# Shaping a minibinder against toluene 4-monooxygenase protein C

The target is toluene 4-monooxygenase protein C, the ferredoxin of a bacterial enzyme system that oxidizes toluene. Its site is mostly loops, together with a few strand residues and the C-terminal tail.

Target sequence: MAEVEVDGHIIVLVRPEGDAPRAFQGICPHQNIALAEGKFDGRVLMCRAHQWIFDTNTGKGLNPRWCRLAEYAVKVEGDDILIAVDGVKPLFANF

Starting 88-residue minibinder: GPYDKPLFFDFHDFKVFMNQAYEGGLSAEETIEAFQEMLDQHPNDDSSLFRKMRKNKPAFKKLVREMEASTDEAERRRIMREILALVQ

Structure prediction before any mutation:
Amino acid sequence: MAEVEVDGHIIVLVRPEGDAPRAFQGICPHQNIALAEGKFDGRVLMCRAHQWIFDTNTGKGLNPRWCRLAEYAVKVEGDDILIAVDGVKPLFANF
Amino acid sequence: GPYDKPLFFDFHDFKVFMNQAYEGGLSAEETIEAFQEMLDQHPNDDSSLFRKMRKNKPAFKKLVREMEASTDEAERRRIMREILALVQ
């Protein structure tokens, strides 16, 4: 699990078990906490602060079940990982 | 399991929930279902938030559907303020 920044987007990059690399919003939708500082077990990503839990195979919350992570498209070209940020809006920072 | 325990849920969490609905992370029907799930997980919560959520469920459902149907950003923001006022 790694944090990257692409064109001002803070992104958490993971490789879920049985899946290709995936890129999600890097800031917890609950509060301004970097998700890369949390725990990742190959499927479940837990934020370090309030233990909001996300399924990285779907980008959907496991607890609370209604929470979501915005996802960025990922393309693997040889040894490079390309991340498309256009049109993606991280969920939650709008109050 | 570790994924099923109710988390603490206050007005800040309600605002976070509504922002996901507003930004298109949840459909109106998903939002209504999640609202009901929160009530079901907290059946005996006597807080002001949960009392108002239970009282205003019909108004909540109507406003969330109106927000989804609206394409006018000023109207959507007004509807969001009305939703938040239901439980403040």

The binder lays its N-terminal loop along the target's strands, while its first two helices gather around target Trp66. Every structure here is modeled and every effect on binding is a prediction, not a measurement. Substitutions are always in the binder, and each trial is built on and compared with the parent sequence, meaning the best design so far.

## 1. Glutamate 23 to glutamine

Predicted binding after changing glutamate 23 to glutamine remains comparable. On helix 1, Glu23 forms a salt bridge with target Lys89 and rests against target Leu91. The neutral amide keeps only the leucine contact, suggesting that this charge pair adds little. The parent sequence stays.

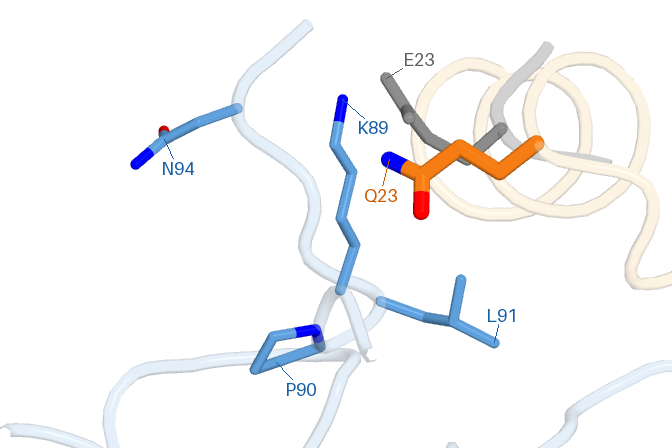
Glutamate 23 to glutamine near target Lys89 and Leu91, with the old side chain gray, the new one orange and target residues blue. The close-ups each come from a single predicted structure, whose polar contacts are dashed; the text counts only contacts that most of the models share.

## 2. Glutamine 20 to phenylalanine

Carrying glutamine 20 to phenylalanine, the modeled complex appears about as stable as before. The ring gives up a hydrogen bond to the target's Arg68 backbone and reaches its Pro29, Leu91 and Ala93. The pose shifts, with binder Asn19 gaining hydrogen bonds as binder Lys5 and His12 lose theirs. Gains and losses seem to cancel, and Gln20 stays.

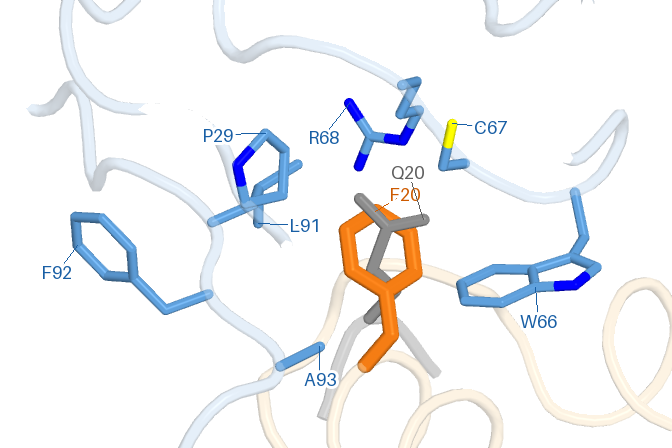
Glutamine 20 to phenylalanine among target Pro29, Trp66, Arg68 and Leu91.

## 3. Glutamate 37 to aspartate and glutamine 41 to lysine

For glutamate 37 to aspartate with glutamine 41 to lysine, we'd expect binding on par with the parent sequence's. The shorter acid on helix 2 still pairs with target Arg65. Lys41 puts a like charge near that arginine, where glutamine has no steady contact. Their separate effects are unknown, and neither is kept.

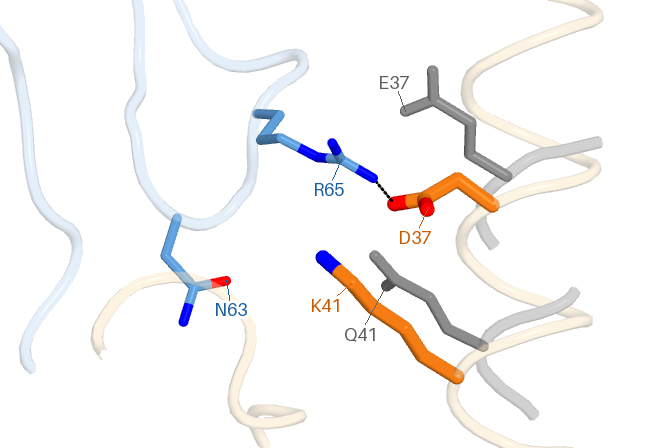
Glutamate 37 to aspartate and glutamine 41 to lysine beside target Asn63 and Arg65.

## 4. Glutamine 20 to valine

Should glutamine 20 be changed to valine, recognition of the target is predicted to improve. Valine still touches target Trp66 and Arg68, but its side chain cannot hydrogen-bond to the Arg68 backbone. Binder Gly25 now makes a backbone hydrogen bond to that arginine, so the compact side chain may let the neighboring loop settle. Val20 is carried forward.

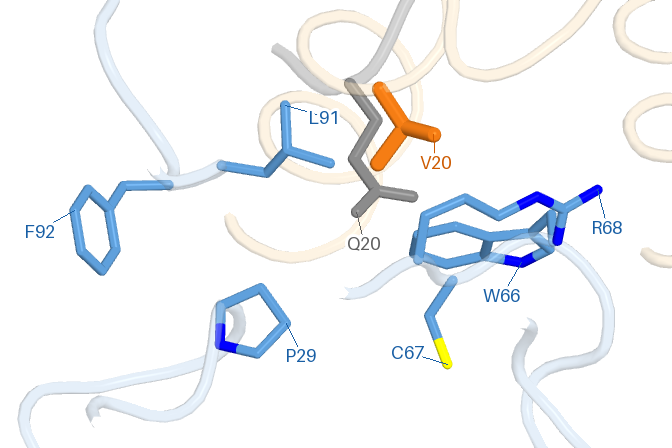
Glutamine 20 to valine beside target Trp66, Cys67 and Arg68.

## 5. Histidine 12 to methionine and asparagine 19 to leucine

Relative to the parent sequence, histidine 12 to methionine with asparagine 19 to leucine makes a poorer predicted binder. These helix 1 positions lose their hydrogen bonds to the target backbone, at His30 and Phe92 respectively. Met12 meets target Phe95 and Leu19 meets target Phe92, apparently without compensating. The cost cannot be pinned on either substitution, and both are dropped.

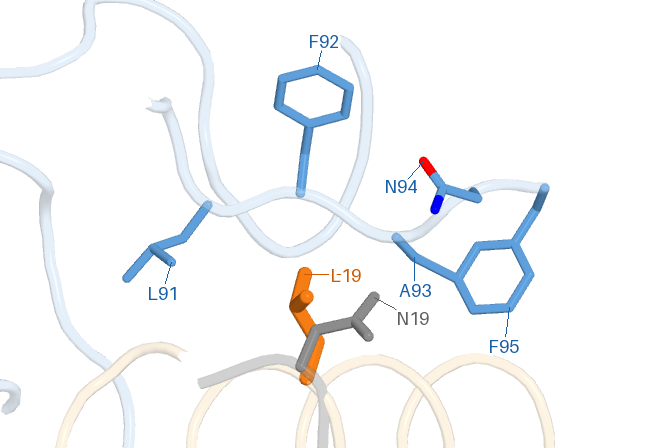
Asparagine 19 to leucine beside target Phe92, Asn94 and Phe95.

## 6. Histidine 12 to glutamine

After histidine 12 to glutamine, computed binding deteriorates sharply. His12 hydrogen-bonds to the backbone of target His30, whereas glutamine only grazes target His30 and Ala93. Polarity alone seems insufficient, and the rigid ring probably holds its nitrogen where the bond needs it. His12 stays.

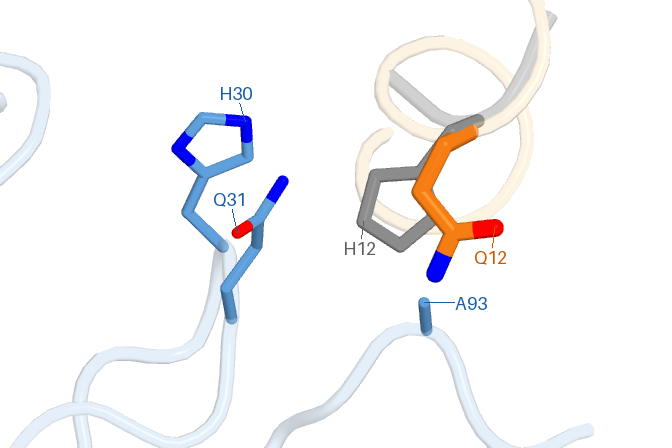
Histidine 12 to glutamine near target His30, Gln31 and Ala93.

## 7. Phenylalanine 17 to valine

With phenylalanine 17 changed to valine, the modeled complex appears less stable. Either side chain reaches target Trp66 from helix 1, but binder Val20 loses its own contact with that ring. The smaller residue may leave the tryptophan less snugly enclosed, and it is not kept.

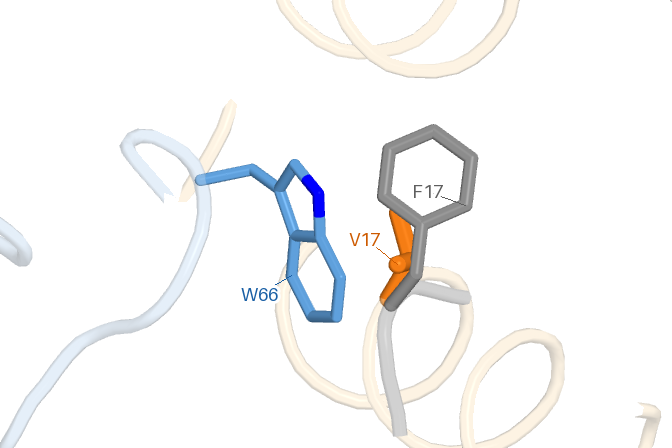
Phenylalanine 17 to valine beside target Trp66.

## 8. Arginine 77 to glycine

For arginine 77 to glycine, we'd expect much weaker binding. Arg77, on helix 4, only brushes target Phe95, so losing that contact hardly explains the result. Glycine may loosen the helix and act indirectly: despite some new packing elsewhere, binder Glu23 leaves target Leu91 and binder Gly25 loses its bond to target Arg68. Arg77 stays.

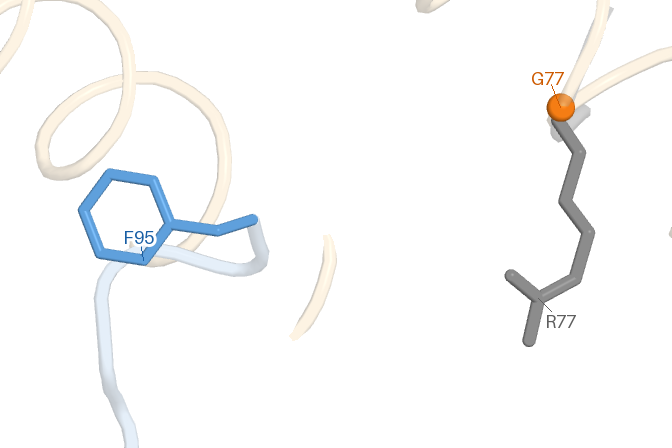
Arginine 77 to glycine near target Phe95.

## 9. Aspartate 13 to phenylalanine

Should aspartate 13 be changed to phenylalanine, predicted recognition deteriorates greatly. This helix 1 position exchanges a hydrogen bond to target His30 for contact with target Trp52, Pro64 and Trp66. Meanwhile binder Phe9, Glu23 and Gly25 lose interactions with target Trp66, Leu91 and Arg68, respectively. The ring may be too bulky to let its neighbors seat, and it is discarded.

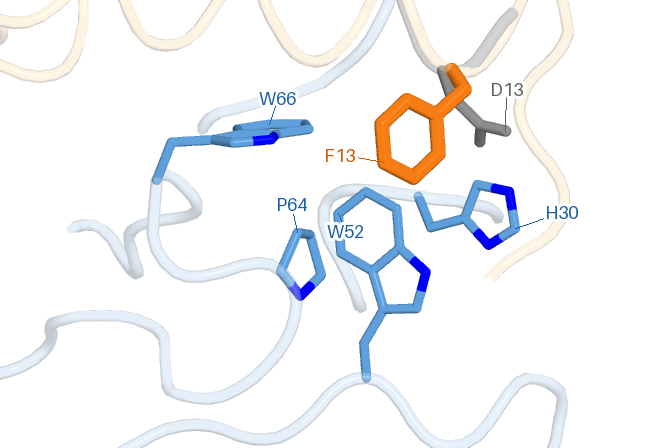
Aspartate 13 to phenylalanine among target His30, Trp52, Pro64 and Trp66.

## 10. Asparagine 19 to histidine

Changing asparagine 19 to histidine makes a poorer binder in the model. Histidine preserves the hydrogen bond to the target's Phe92 backbone and touches its Leu91 instead of its Asn94. However, binder Phe9, Val16 and Gly25 lose interactions, so accommodating the larger ring may disturb the rest of the interface. Asn19 stays.

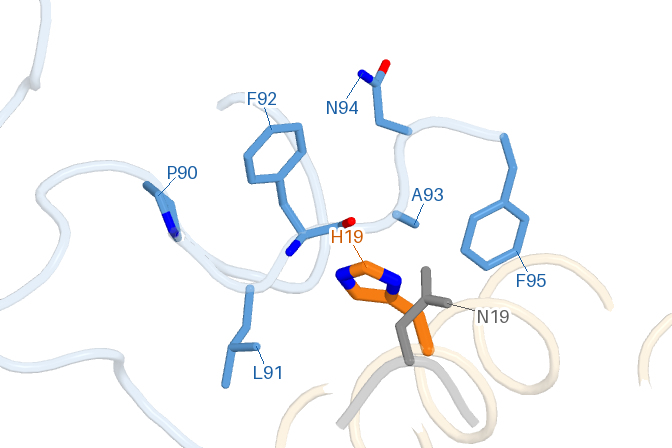
Asparagine 19 to histidine beside target Leu91, Phe92, Asn94 and Phe95.

## 11. Asparagine 19 to isoleucine

Given asparagine 19 to isoleucine, the model expects greatly diminished binding. The hydrogen bond to target Phe92 disappears, leaving the side chain against target Phe95 alone. Binder Leu26 gains contact with target Arg68, but binder Gly25 loses its bond there. Since histidine keeps the Phe92 bond and costs less, the target's tail seems to favor a small hydrogen-bonding partner. Asn19 is retained.

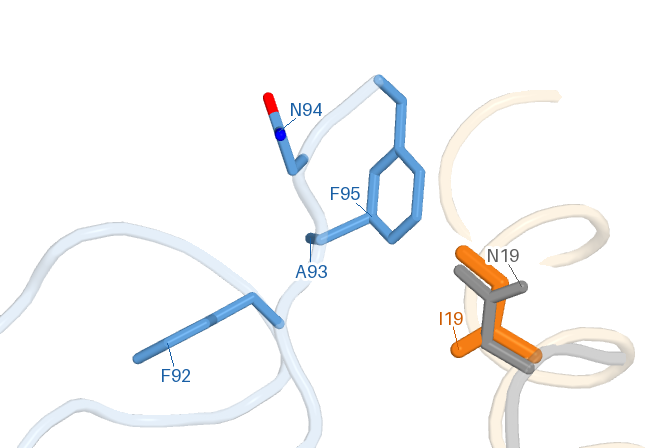
Asparagine 19 to isoleucine beside target Phe92, Asn94 and Phe95.

## 12. Valine 20 to leucine

Predicted binding after valine 20 to leucine deteriorates. Leucine extends beyond target Trp66 and Arg68 to target Cys67 and Leu91, but binder Leu7, Val16 and Glu23 part from target Pro64, Pro29 and Leu91, respectively. The extra length may prop the surfaces apart. Val20 stays.

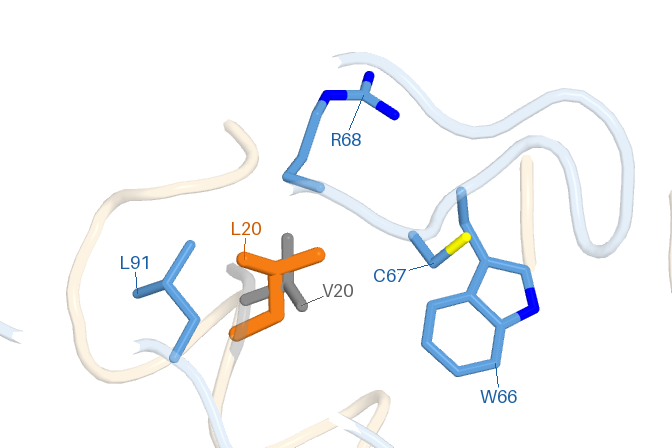
Valine 20 to leucine among target Trp66, Cys67, Arg68 and Leu91.

## 13. Aspartate 13 to threonine

Carrying aspartate 13 to threonine, the modeled complex appears far more stable. Threonine gives up the hydrogen bond to target His30 and nestles against target Trp52 and Trp66, while binder Phe9 leaves the latter. Phenylalanine reaches these rings too, but threonine spares the interactions of binder Glu23 and Gly25. A small, uncharged residue probably suits this aromatic patch, and Thr13 joins the parent sequence.

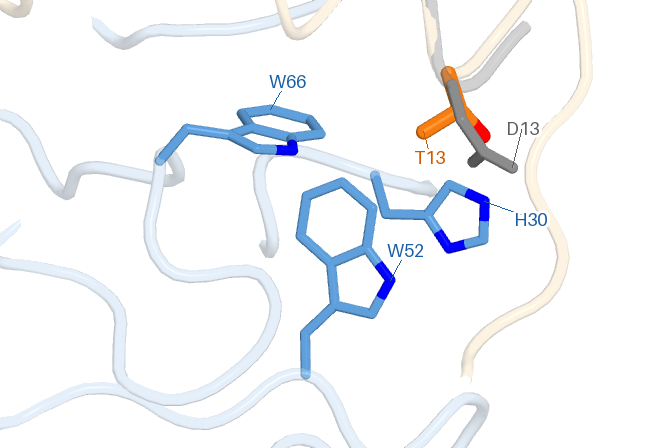
Aspartate 13 to threonine beside target His30, Trp52 and Trp66.

## 14. Valine 20 to glutamine

For valine 20 to glutamine, restoring the starting residue, we'd expect weaker binding. Glutamine regains its hydrogen bond to the target's Arg68 backbone, while binder Gly25 loses its bond to that residue. This mirrors trial 4 and suggests that the preference for valine holds with Thr13 present. Val20 stays.

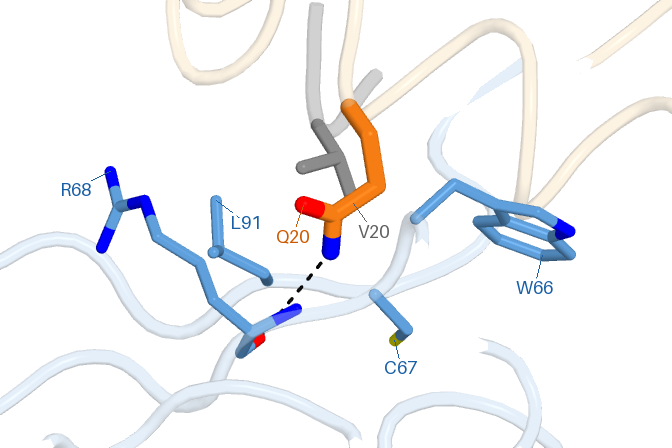
Valine 20 to glutamine beside target Trp66, Cys67 and Arg68.

## 15. Aspartate 4 to proline and leucine 84 to tyrosine

Should aspartate 4 change to proline and leucine 84 to tyrosine, recognition is predicted to deteriorate. In the binder's N-terminal loop, position 4 trades a salt bridge with target Arg65 for contact with target Ile53, and binder Lys5 loses its backbone hydrogen bond to target Asn63. On helix 4, either residue at position 84 touches target Phe95. The contacts point toward the loop, but neither substitution is isolated, and both are dropped.

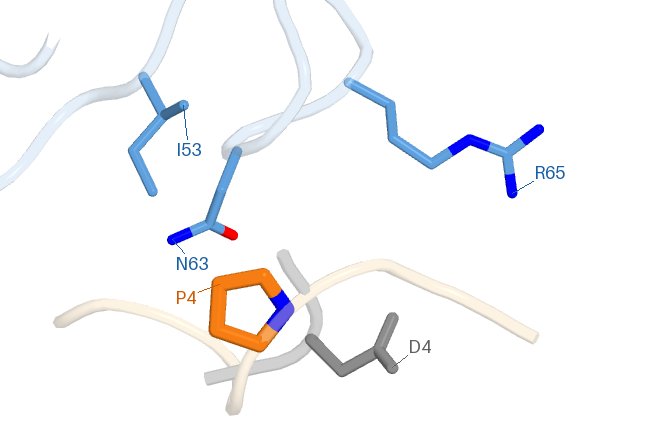
Aspartate 4 to proline near target Ile53, Asn63 and Arg65.

## 16. Leucine 7 to glutamate

Relative to the parent sequence, leucine 7 to glutamate makes a far poorer predicted binder. Leucine lies against target Asn63 and Pro64, whereas glutamate finds no steady partner. Binder Lys5 also loses its bond to target Asn63, and binder Met38 leaves target Trp66. The charged group likely prefers water, unseating the loop. Leu7 stays.

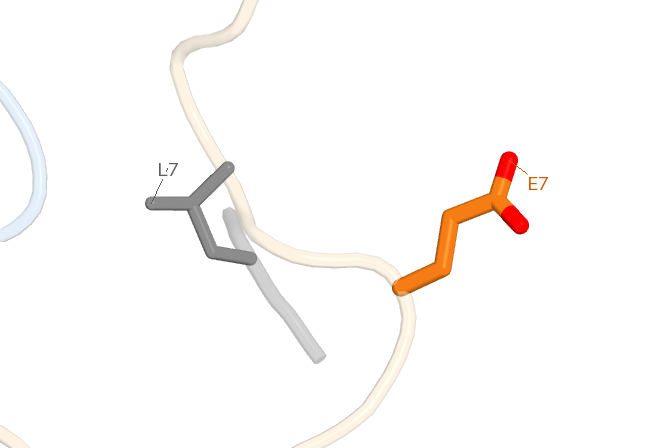
Leucine 7 to glutamate, with the old binder overlaid on the new pose and no target residue near enough to draw.

## 17. Glutamate 37 to glutamine

Given glutamate 37 to glutamine, the model expects much diminished binding. The salt bridge to target Arg65 vanishes, and binder Glu23 no longer lies against target Lys89. Glutamine is nearly the same size, so charge is probably what matters, consistent with aspartate preserving the bridge in trial 3. Glu37 stays.

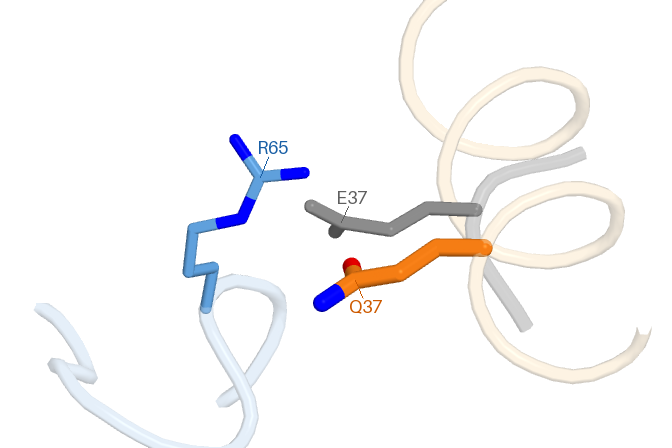
Glutamate 37 to glutamine near target Arg65.

## 18. Valine 20 to leucine, with Thr13 present

After valine 20 to leucine in the current parent sequence, computed binding deteriorates sharply. Valine sits against target Trp66 and Arg68, but the leucine variant cannot be placed reliably, so contacts cannot explain the drop. The direction agrees with trial 12, and Val20 stays.

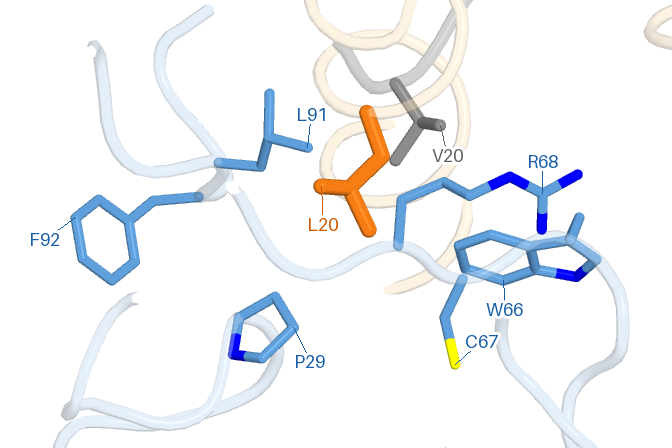
Valine 20 to leucine, with the variant overlaid on the earlier design's pose, near target Trp66, Arg68 and Leu91.

## 19. Valine 16 to isoleucine and phenylalanine 17 to methionine

Carrying valine 16 to isoleucine and phenylalanine 17 to methionine, the modeled complex appears more stable. On helix 1, Ile16 keeps valine's contacts with target Pro29, Trp52, Trp66 and Ala93 and adds target His30. Met17 stays against target Trp66, which regains binder Phe9 and loses binder Val20, while binder His12 reaches target Ala93. The pair may fit this surface more closely, though neither earns the credit alone. Both are kept.

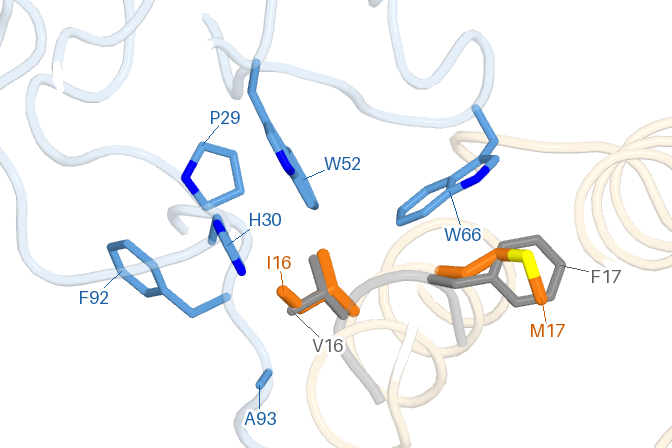
Valine 16 to isoleucine and phenylalanine 17 to methionine among target Pro29, His30, Trp52 and Trp66.

## What this target wants from a binder

The best design comes from trial 19. It differs from the start by Thr13, Ile16, Met17 and Val20, and is predicted to bind far better, with a confidently modeled interface.

Final sequence: GPYDKPLFFDFHTFKIMMNVAYEGGLSAEETIEAFQEMLDQHPNDDSSLFRKMRKNKPAFKKLVREMEASTDEAERRRIMREILALVQ

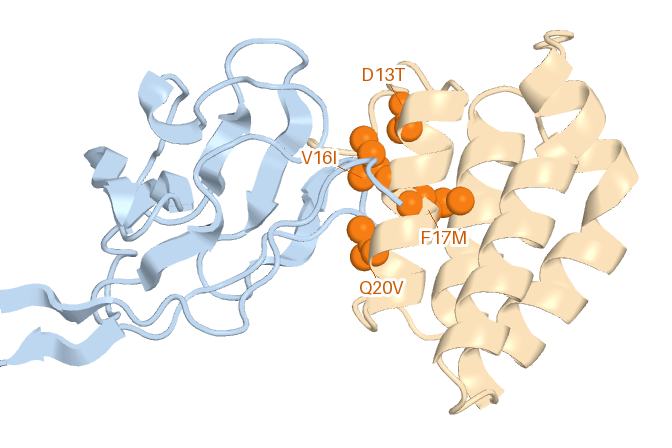
The whole final complex, with the target pale blue, the binder pale orange and side chains that differ from the start as orange spheres.

The predictions favor close, uncharged packing around target Trp52 and Trp66, supplied mainly by binder helix 1 with support from binder Phe9, Leu26, Ala34 and Met38. That means a small threonine at position 13, isoleucine and methionine together at 16 and 17, and a compact valine at 20, next to target Arg68.

Around this center, they favor binder His12 and Asn19 for hydrogen bonds to the target backbone, an acid at binder position 37 facing target Arg65, and a nonpolar Leu7 in the binder's N-terminal loop. The charge at binder position 23 appears dispensable.

They disfavor a bulky ring at binder position 13, valine at 17, leucine at 20, an acid at 7, a neutral amide at 37 and glycine at 77. Throughout, a side chain that lets its neighbors stay seated tends to fare better in the models than one that simply touches more of the target.